Side-chain swaps in a minibinder against a bacterial nucleotidyltransferase

Target sequence: MKLDLTSLRKALSDLEESLGHFSSELAKDPSLRRTLMSACIQSFEFTFELAIKLMKRQLELILPSQSNVDHMLFMDLIRSAAEAGLIDDVARYRTYREKRNITSHTYDQAKAEEIMAVLPDFRDDVRRLLAELERKNRDD

Starting binder: MELSKSEAKSLVQLFLALQRDVLRKFLENDDGDDGEDEEEAFFAVSRAIQKLPRKIEEILKKNKQ

In silico complex, binder last:
Amino acid sequence: MKLDLTSLRKALSDLEESLGHFSSELAKDPSLRRTLMSACIQSFEFTFELAIKLMKRQLELILPSQSNVDHMLFMDLIRSAAEAGLIDDVARYRTYREKRNITSHTYDQAKAEEIMAVLPDFRDDVRRLLAELERKNRDD
Amino acid sequence: MELSKSEAKSLVQLFLALQRDVLRKFLENDDGDDGEDEEEAFFAVSRAIQKLPRKIEEILKKNKQ
């Protein structure tokens, strides 16, 4: 059975567009900048959760049926994904998890800026993940 | 009818608040297959959100004329 990657593709496109707006002249207005940051961070939350969900589903197709992928600790999941060739850097995904953990807290601008600082790398990592997932699920 | 910059910003904030509720429901699903309706709702709101920055940009260009 092949995975449906439509949602991750849409989420990545949404993230890319949100980042584009944040990098545009629109962000020169401080009030609008904060709103554009919120859109980026919310898109990051959704894209991160979809990326993790599809990693789990892909590993379930690859690993022996006795593997309990749904109950893996996050770092074990990420190491397994790296071993399977889905991602190429475990430490960056650890960082993304740390930033994901603070997205529900908006108590100061410094935390929002910390999250924003990793989003270009996250976008690029999800692009690579999506490309690898597409390769493994190609119709032949 | 034309949107002001302030109105367009307020609409983005409203849609983000709506999308936040959808995301919360998506994350509350323990079964990986049960999130499809929430995913579609998230993307539907996201399409609306993405159109509003273009409208603000149009307003700003008009005001410079």

Every structure and binding outcome here is computed rather than measured.

The first mutant, E57A, is predicted to bind about as well as the starting design. In the binder's second helix, E57 rests against target L26, which alanine only grazes. That contact seems dispensable, and the start remains the current lead.

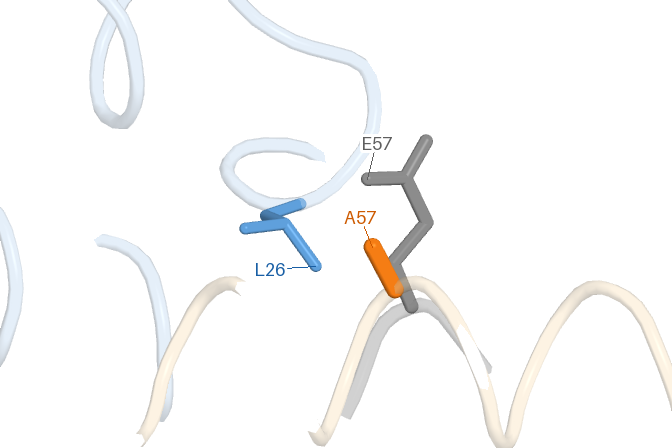
E57A beside target L26, with the old side chain in gray, the new one in orange and target residues in blue. Here and below, any dashes link polar atoms that lie close in one sampled model; the text follows the consensus of the predictions, so the two can differ.

The Q19T mutant shows sharply reduced predicted binding. Q19, in the first helix, hydrogen-bonds to target Q42. With threonine, a short, branched residue less suited to helices, the complex cannot be modelled reliably, so the cause stays uncertain.

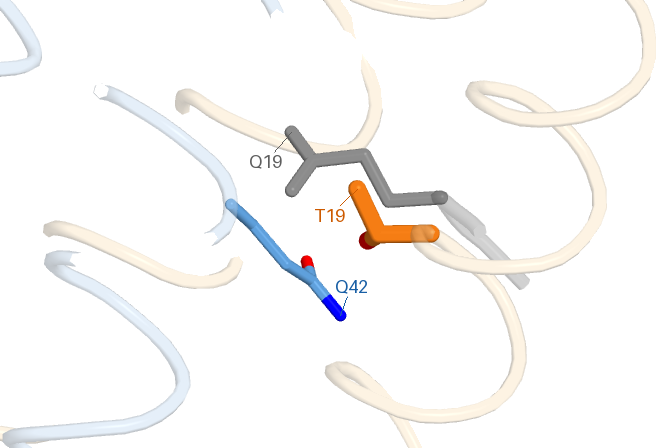
Q19T and target Q42.

After L23E, modelled binding deteriorates. L23 in the first helix lies against target E45 and F46. Glutamate still touches F46 but brings a negative charge close to E45, a likely source of repulsion. Binder E39 also loses contact with F46.

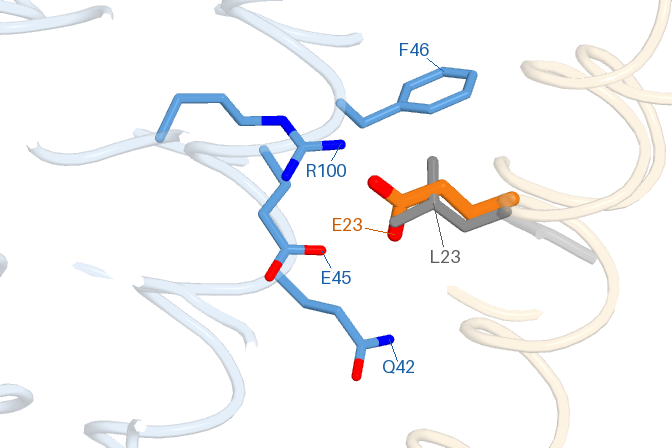
L23E with target Q42, E45, F46 and R100.

Against the current lead, K9N is predicted to be better. K9, early in the first helix, hydrogen-bonds to target S31 and touches S31, L32 and T35. Asparagine hydrogen-bonds to both S31 and T35 while still meeting L32, and binder Q13 settles against T35. A compact amide appears to suit these neighboring hydroxyls. This mutant becomes the current lead.

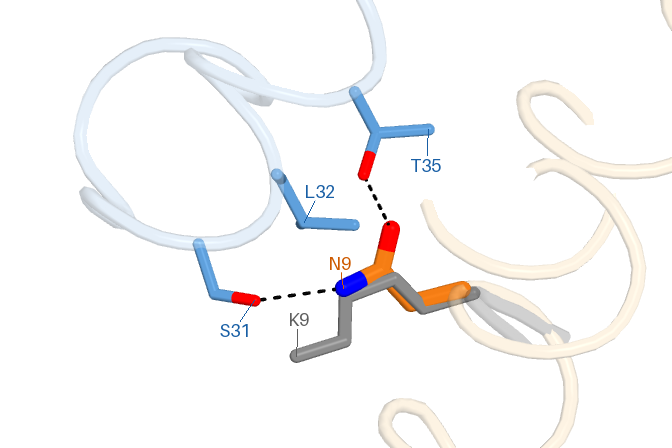
K9N with target S31, L32 and T35.

The E39R mutant shows reduced predicted binding. E39 in the second helix hydrogen-bonds to target S7, touches target F46 and L50, and forms a salt bridge with target K53. Arginine keeps S7 and F46 but loses the rest, and binder F42 leaves target Q42. A positive charge near K53 may be the problem.

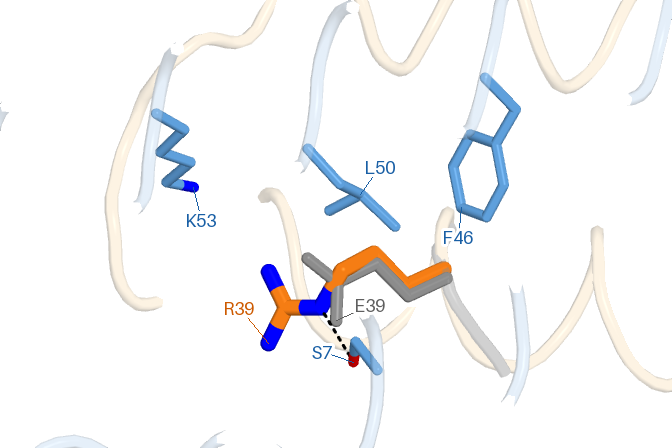
E39R with target S7, F46, L50 and K53.

Modelled binding declines after G35Y. Neither glycine nor tyrosine at this second-helix position makes lasting contact with the target. Elsewhere, binder E39 loses its salt bridge to target K53 and binder F42 leaves target Q42. The effect looks indirect, and the contacts offer no clear cause.

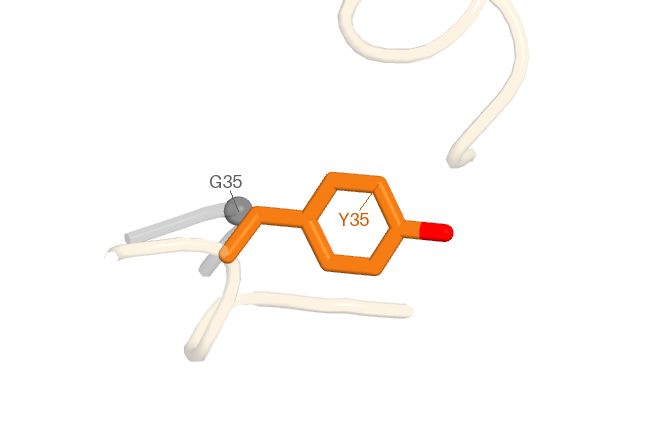
G35Y, with no target residue near enough to draw.

Q50L comes out ahead of the current lead in the prediction. Binder Q50, in the second helix, hydrogen-bonds to target D14, S18 and H21 and touches E17. Leucine gives up those bonds and fits against all of these residues, while binder P53 gains contact with target L36 and binder S46 loses its bond to D14. Polar residues also offer carbon surfaces, and covering them may be worth more than hydrogen bonds that compete with water. Q50L joins K9N in the current lead.

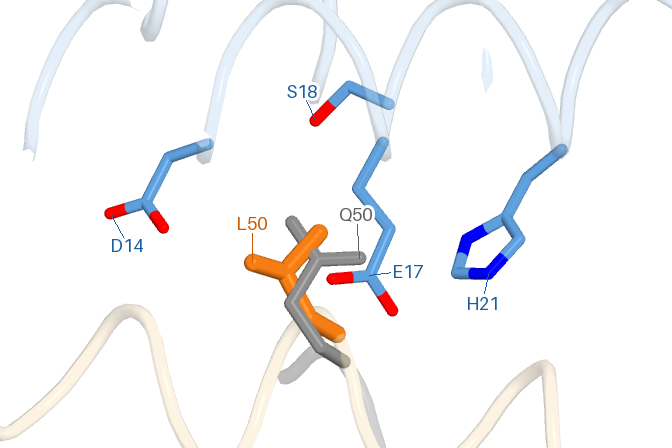
Q50L with target D14, E17, S18 and H21.

The V12E mutant shows greatly reduced predicted binding. Valine and glutamate both touch target T35 from the first helix, but glutamate probably pays for burying an unpaired charge. The changes spread: binder R20 loses its hydrogen bond to target Q42, and binder D34 its backbone bond to target K53.

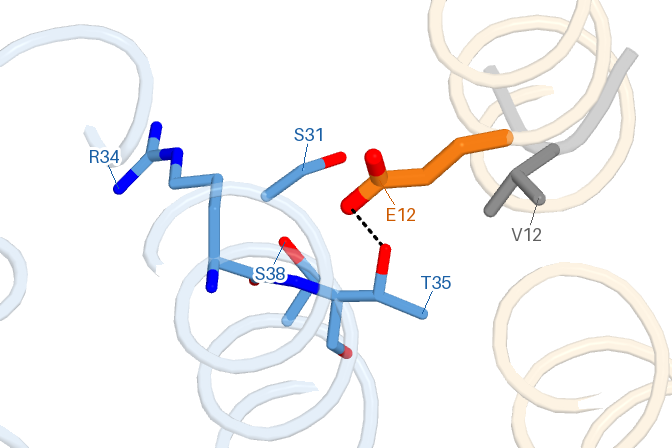
V12E with target S31, R34, T35 and S38, the old binder overlaid on the new pose.

After F43V, modelled binding deteriorates steeply. The F43 ring in the second helix spans target S7, K10, A11 and F46, whereas valine reaches only K10. Small gains elsewhere do not compensate, suggesting that this site needs a large hydrophobic group.

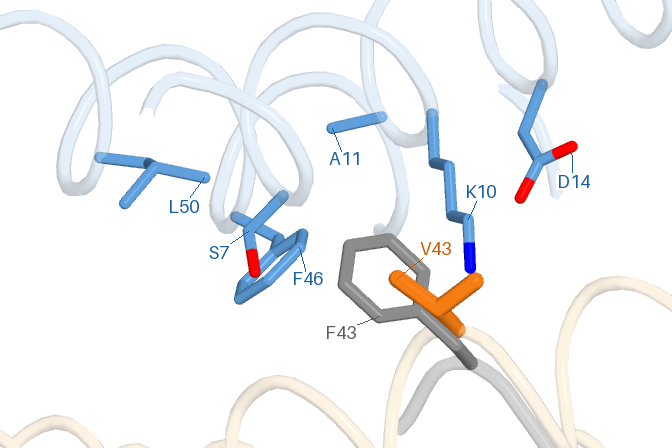
F43V with target S7, K10, A11, D14, F46 and L50.

Compared with the current lead, Q19H is predicted to be far worse. Histidine replaces the amide that bonds to target Q42, and, as with threonine, no trustworthy arrangement of the complex emerges. A rigid ring may fit poorly here, though no contacts are available to confirm it.

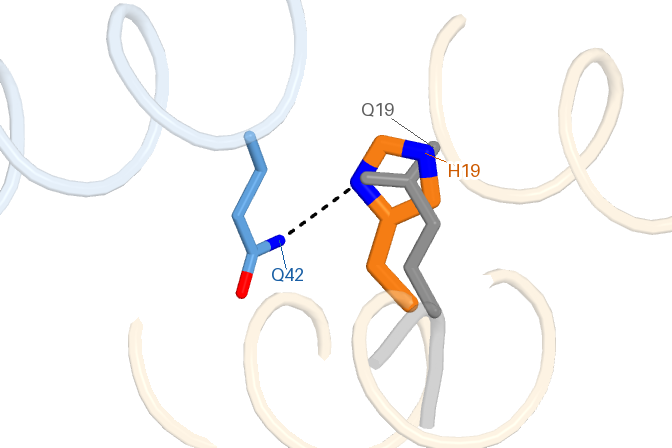
Q19H and target Q42.

The Q13T mutant shows weaker predicted binding. Q13 in the first helix both hydrogen-bonds to and leans on target T35. Threonine hardly reaches it, so polarity without length seems insufficient.

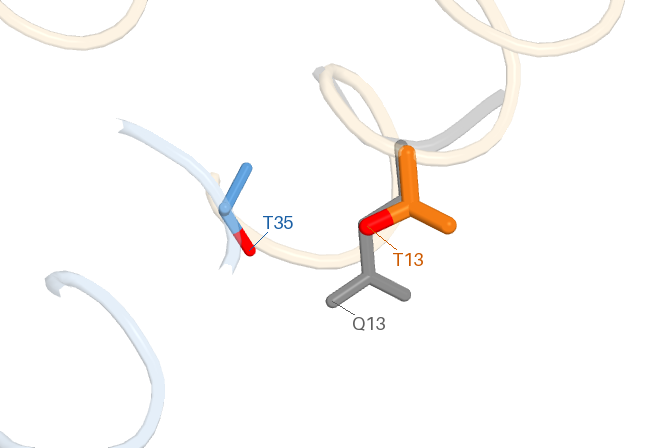
Q13T and target T35.

Modelled binding remains comparable after E39I, and the swap is not kept. Isoleucine retains contact with target F46 and L50 while dropping the hydrogen bond to S7 and the salt bridge to K53. Those polar links thus look replaceable, and arginine's earlier penalty more likely reflects its charge or shape than the missing bridge alone.

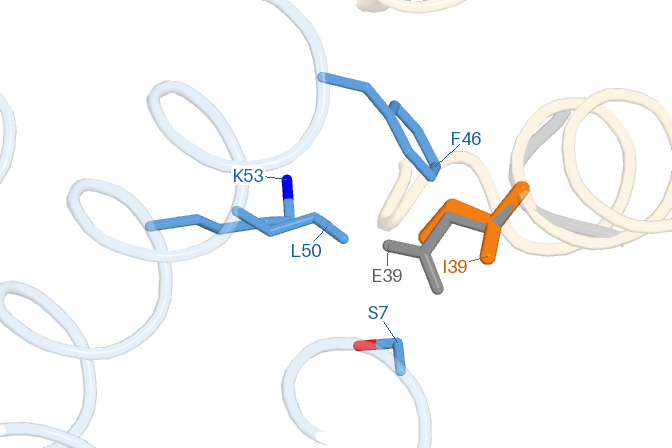
E39I with target S7, F46, L50 and K53.

P53N is predicted to outperform the current lead. Binder P53 touches target H21 and L36, and asparagine keeps only H21. Binder L50 also leaves S18 and H21, while binder K5, N9 and S46 regain contacts with target L32, T35 and D14, respectively. The local contacts do not explain the gain. Proline lacks a backbone NH and disrupts helices, so removing it may let the second helix sit better. The current lead now carries K9N, Q50L and P53N.

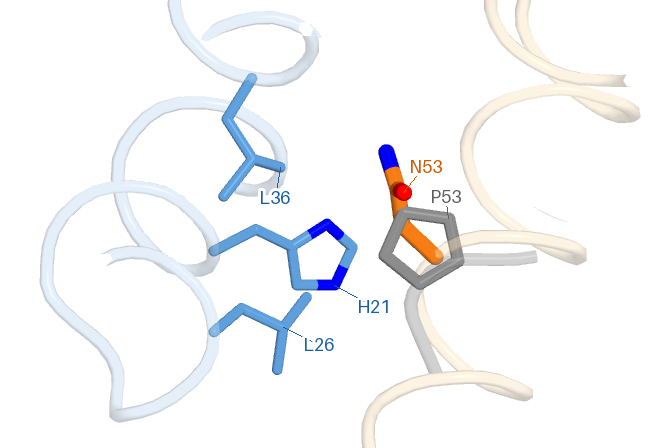
P53N with target H21, L26 and L36.

The L16V mutant shows essentially unchanged predicted binding and is set aside. L16 in the first helix lies on target S38 and A39. Valine lies on T35 and S38 instead, and the backbone hydrogen bond to Q42 survives. Binder N9 loses its hold on T35 as binder Q13 gains a bond to target S31, plausibly an even trade.

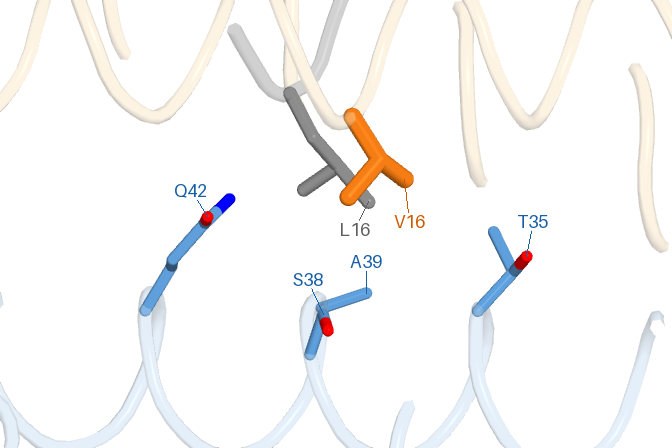
L16V with target T35, S38, A39 and Q42.

After F42Y, modelled binding holds steady, and the current lead stays. Either ring meets target F46 from the second helix, and the added hydroxyl finds no partner on the target.

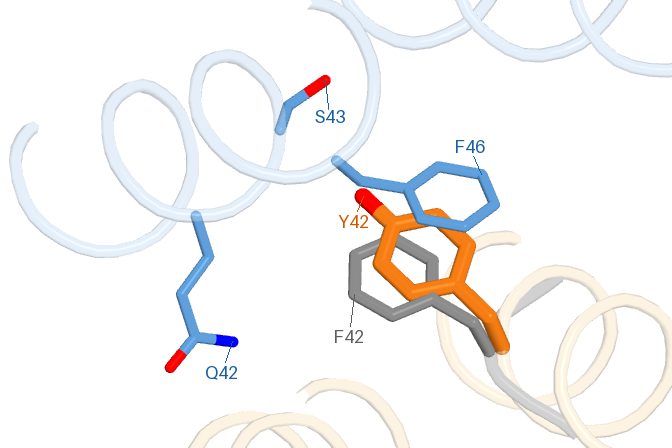
F42Y with target Q42, S43 and F46.

Q19N is predicted to be equivalent to the current lead and is not adopted. The shorter amide only brushes target Q42, and binder R20 loses its contacts with Q42 too. The Q19 hydrogen bond is therefore not essential in this background. Threonine and histidine, tested on earlier leads, may have suffered from their shapes rather than from losing that bond.

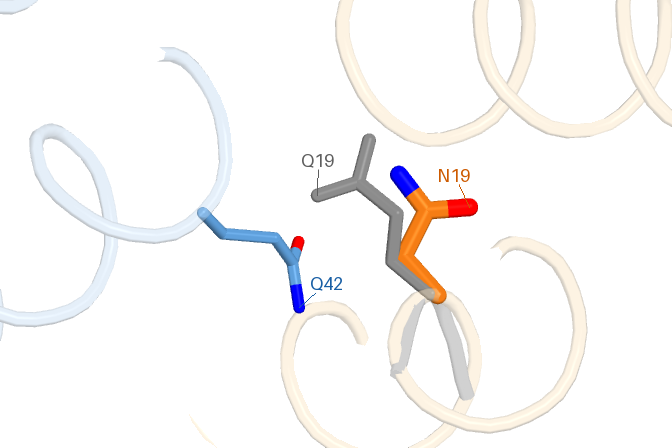
Q19N and target Q42.

The N53I mutant shows similar predicted binding and is not carried forward. Isoleucine keeps target H21 and recovers L36, while binder I56 loses target L26. That such different side chains do equally well supports the idea that the earlier gain comes from removing proline.

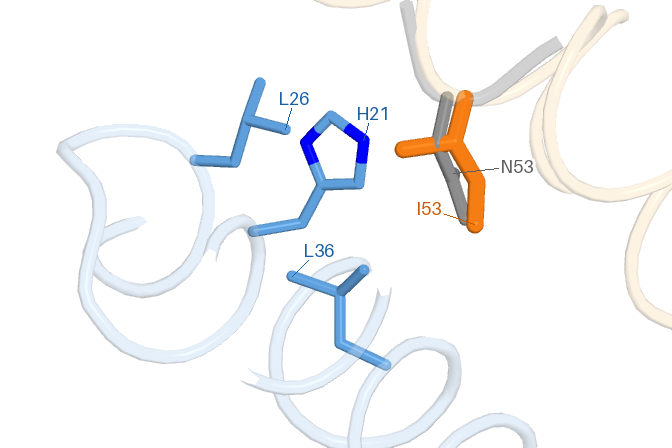
N53I with target H21, L26 and L36.

The best design overall combines K9N, Q50L and P53N. It is predicted to bind far better than the start, with a confidently modelled interface.

Final binder: MELSKSEANSLVQLFLALQRDVLRKFLENDDGDDGEDEEEAFFAVSRAILKLNRKIEEILKKNKQ

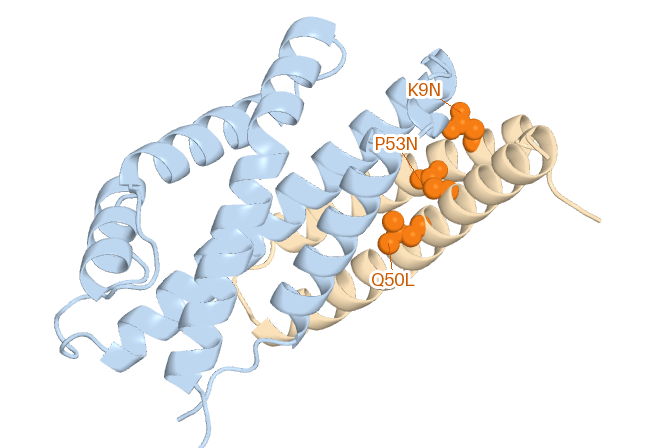
The final complex, with the target in pale blue, the binder in pale orange and the side chains that differ from the start as orange spheres.

Along the binder's first helix, the predictions favor a compact amide at 9 and a longer one at 13, hydrogen-bonding around target S31 and T35. They favor hydrophobic side chains at 12, 16 and 23, with leucine or valine serving at 16, and glutamine or asparagine at 19 near target Q42. Along the second helix, they favor a large ring at 43 and an aromatic at 42, both meeting target F46, and leucine at 50 against target D14 and E17. Position 53 takes asparagine or isoleucine, 39 takes glutamate or isoleucine, and 57 tolerates alanine.

The predictions disfavor negative charge at binder positions 12 and 23, arginine at 39, threonine or histidine at 19, and tyrosine in place of G35. They also argue against shortening Q13 or F43, and against leaving a proline at 53 within the helix.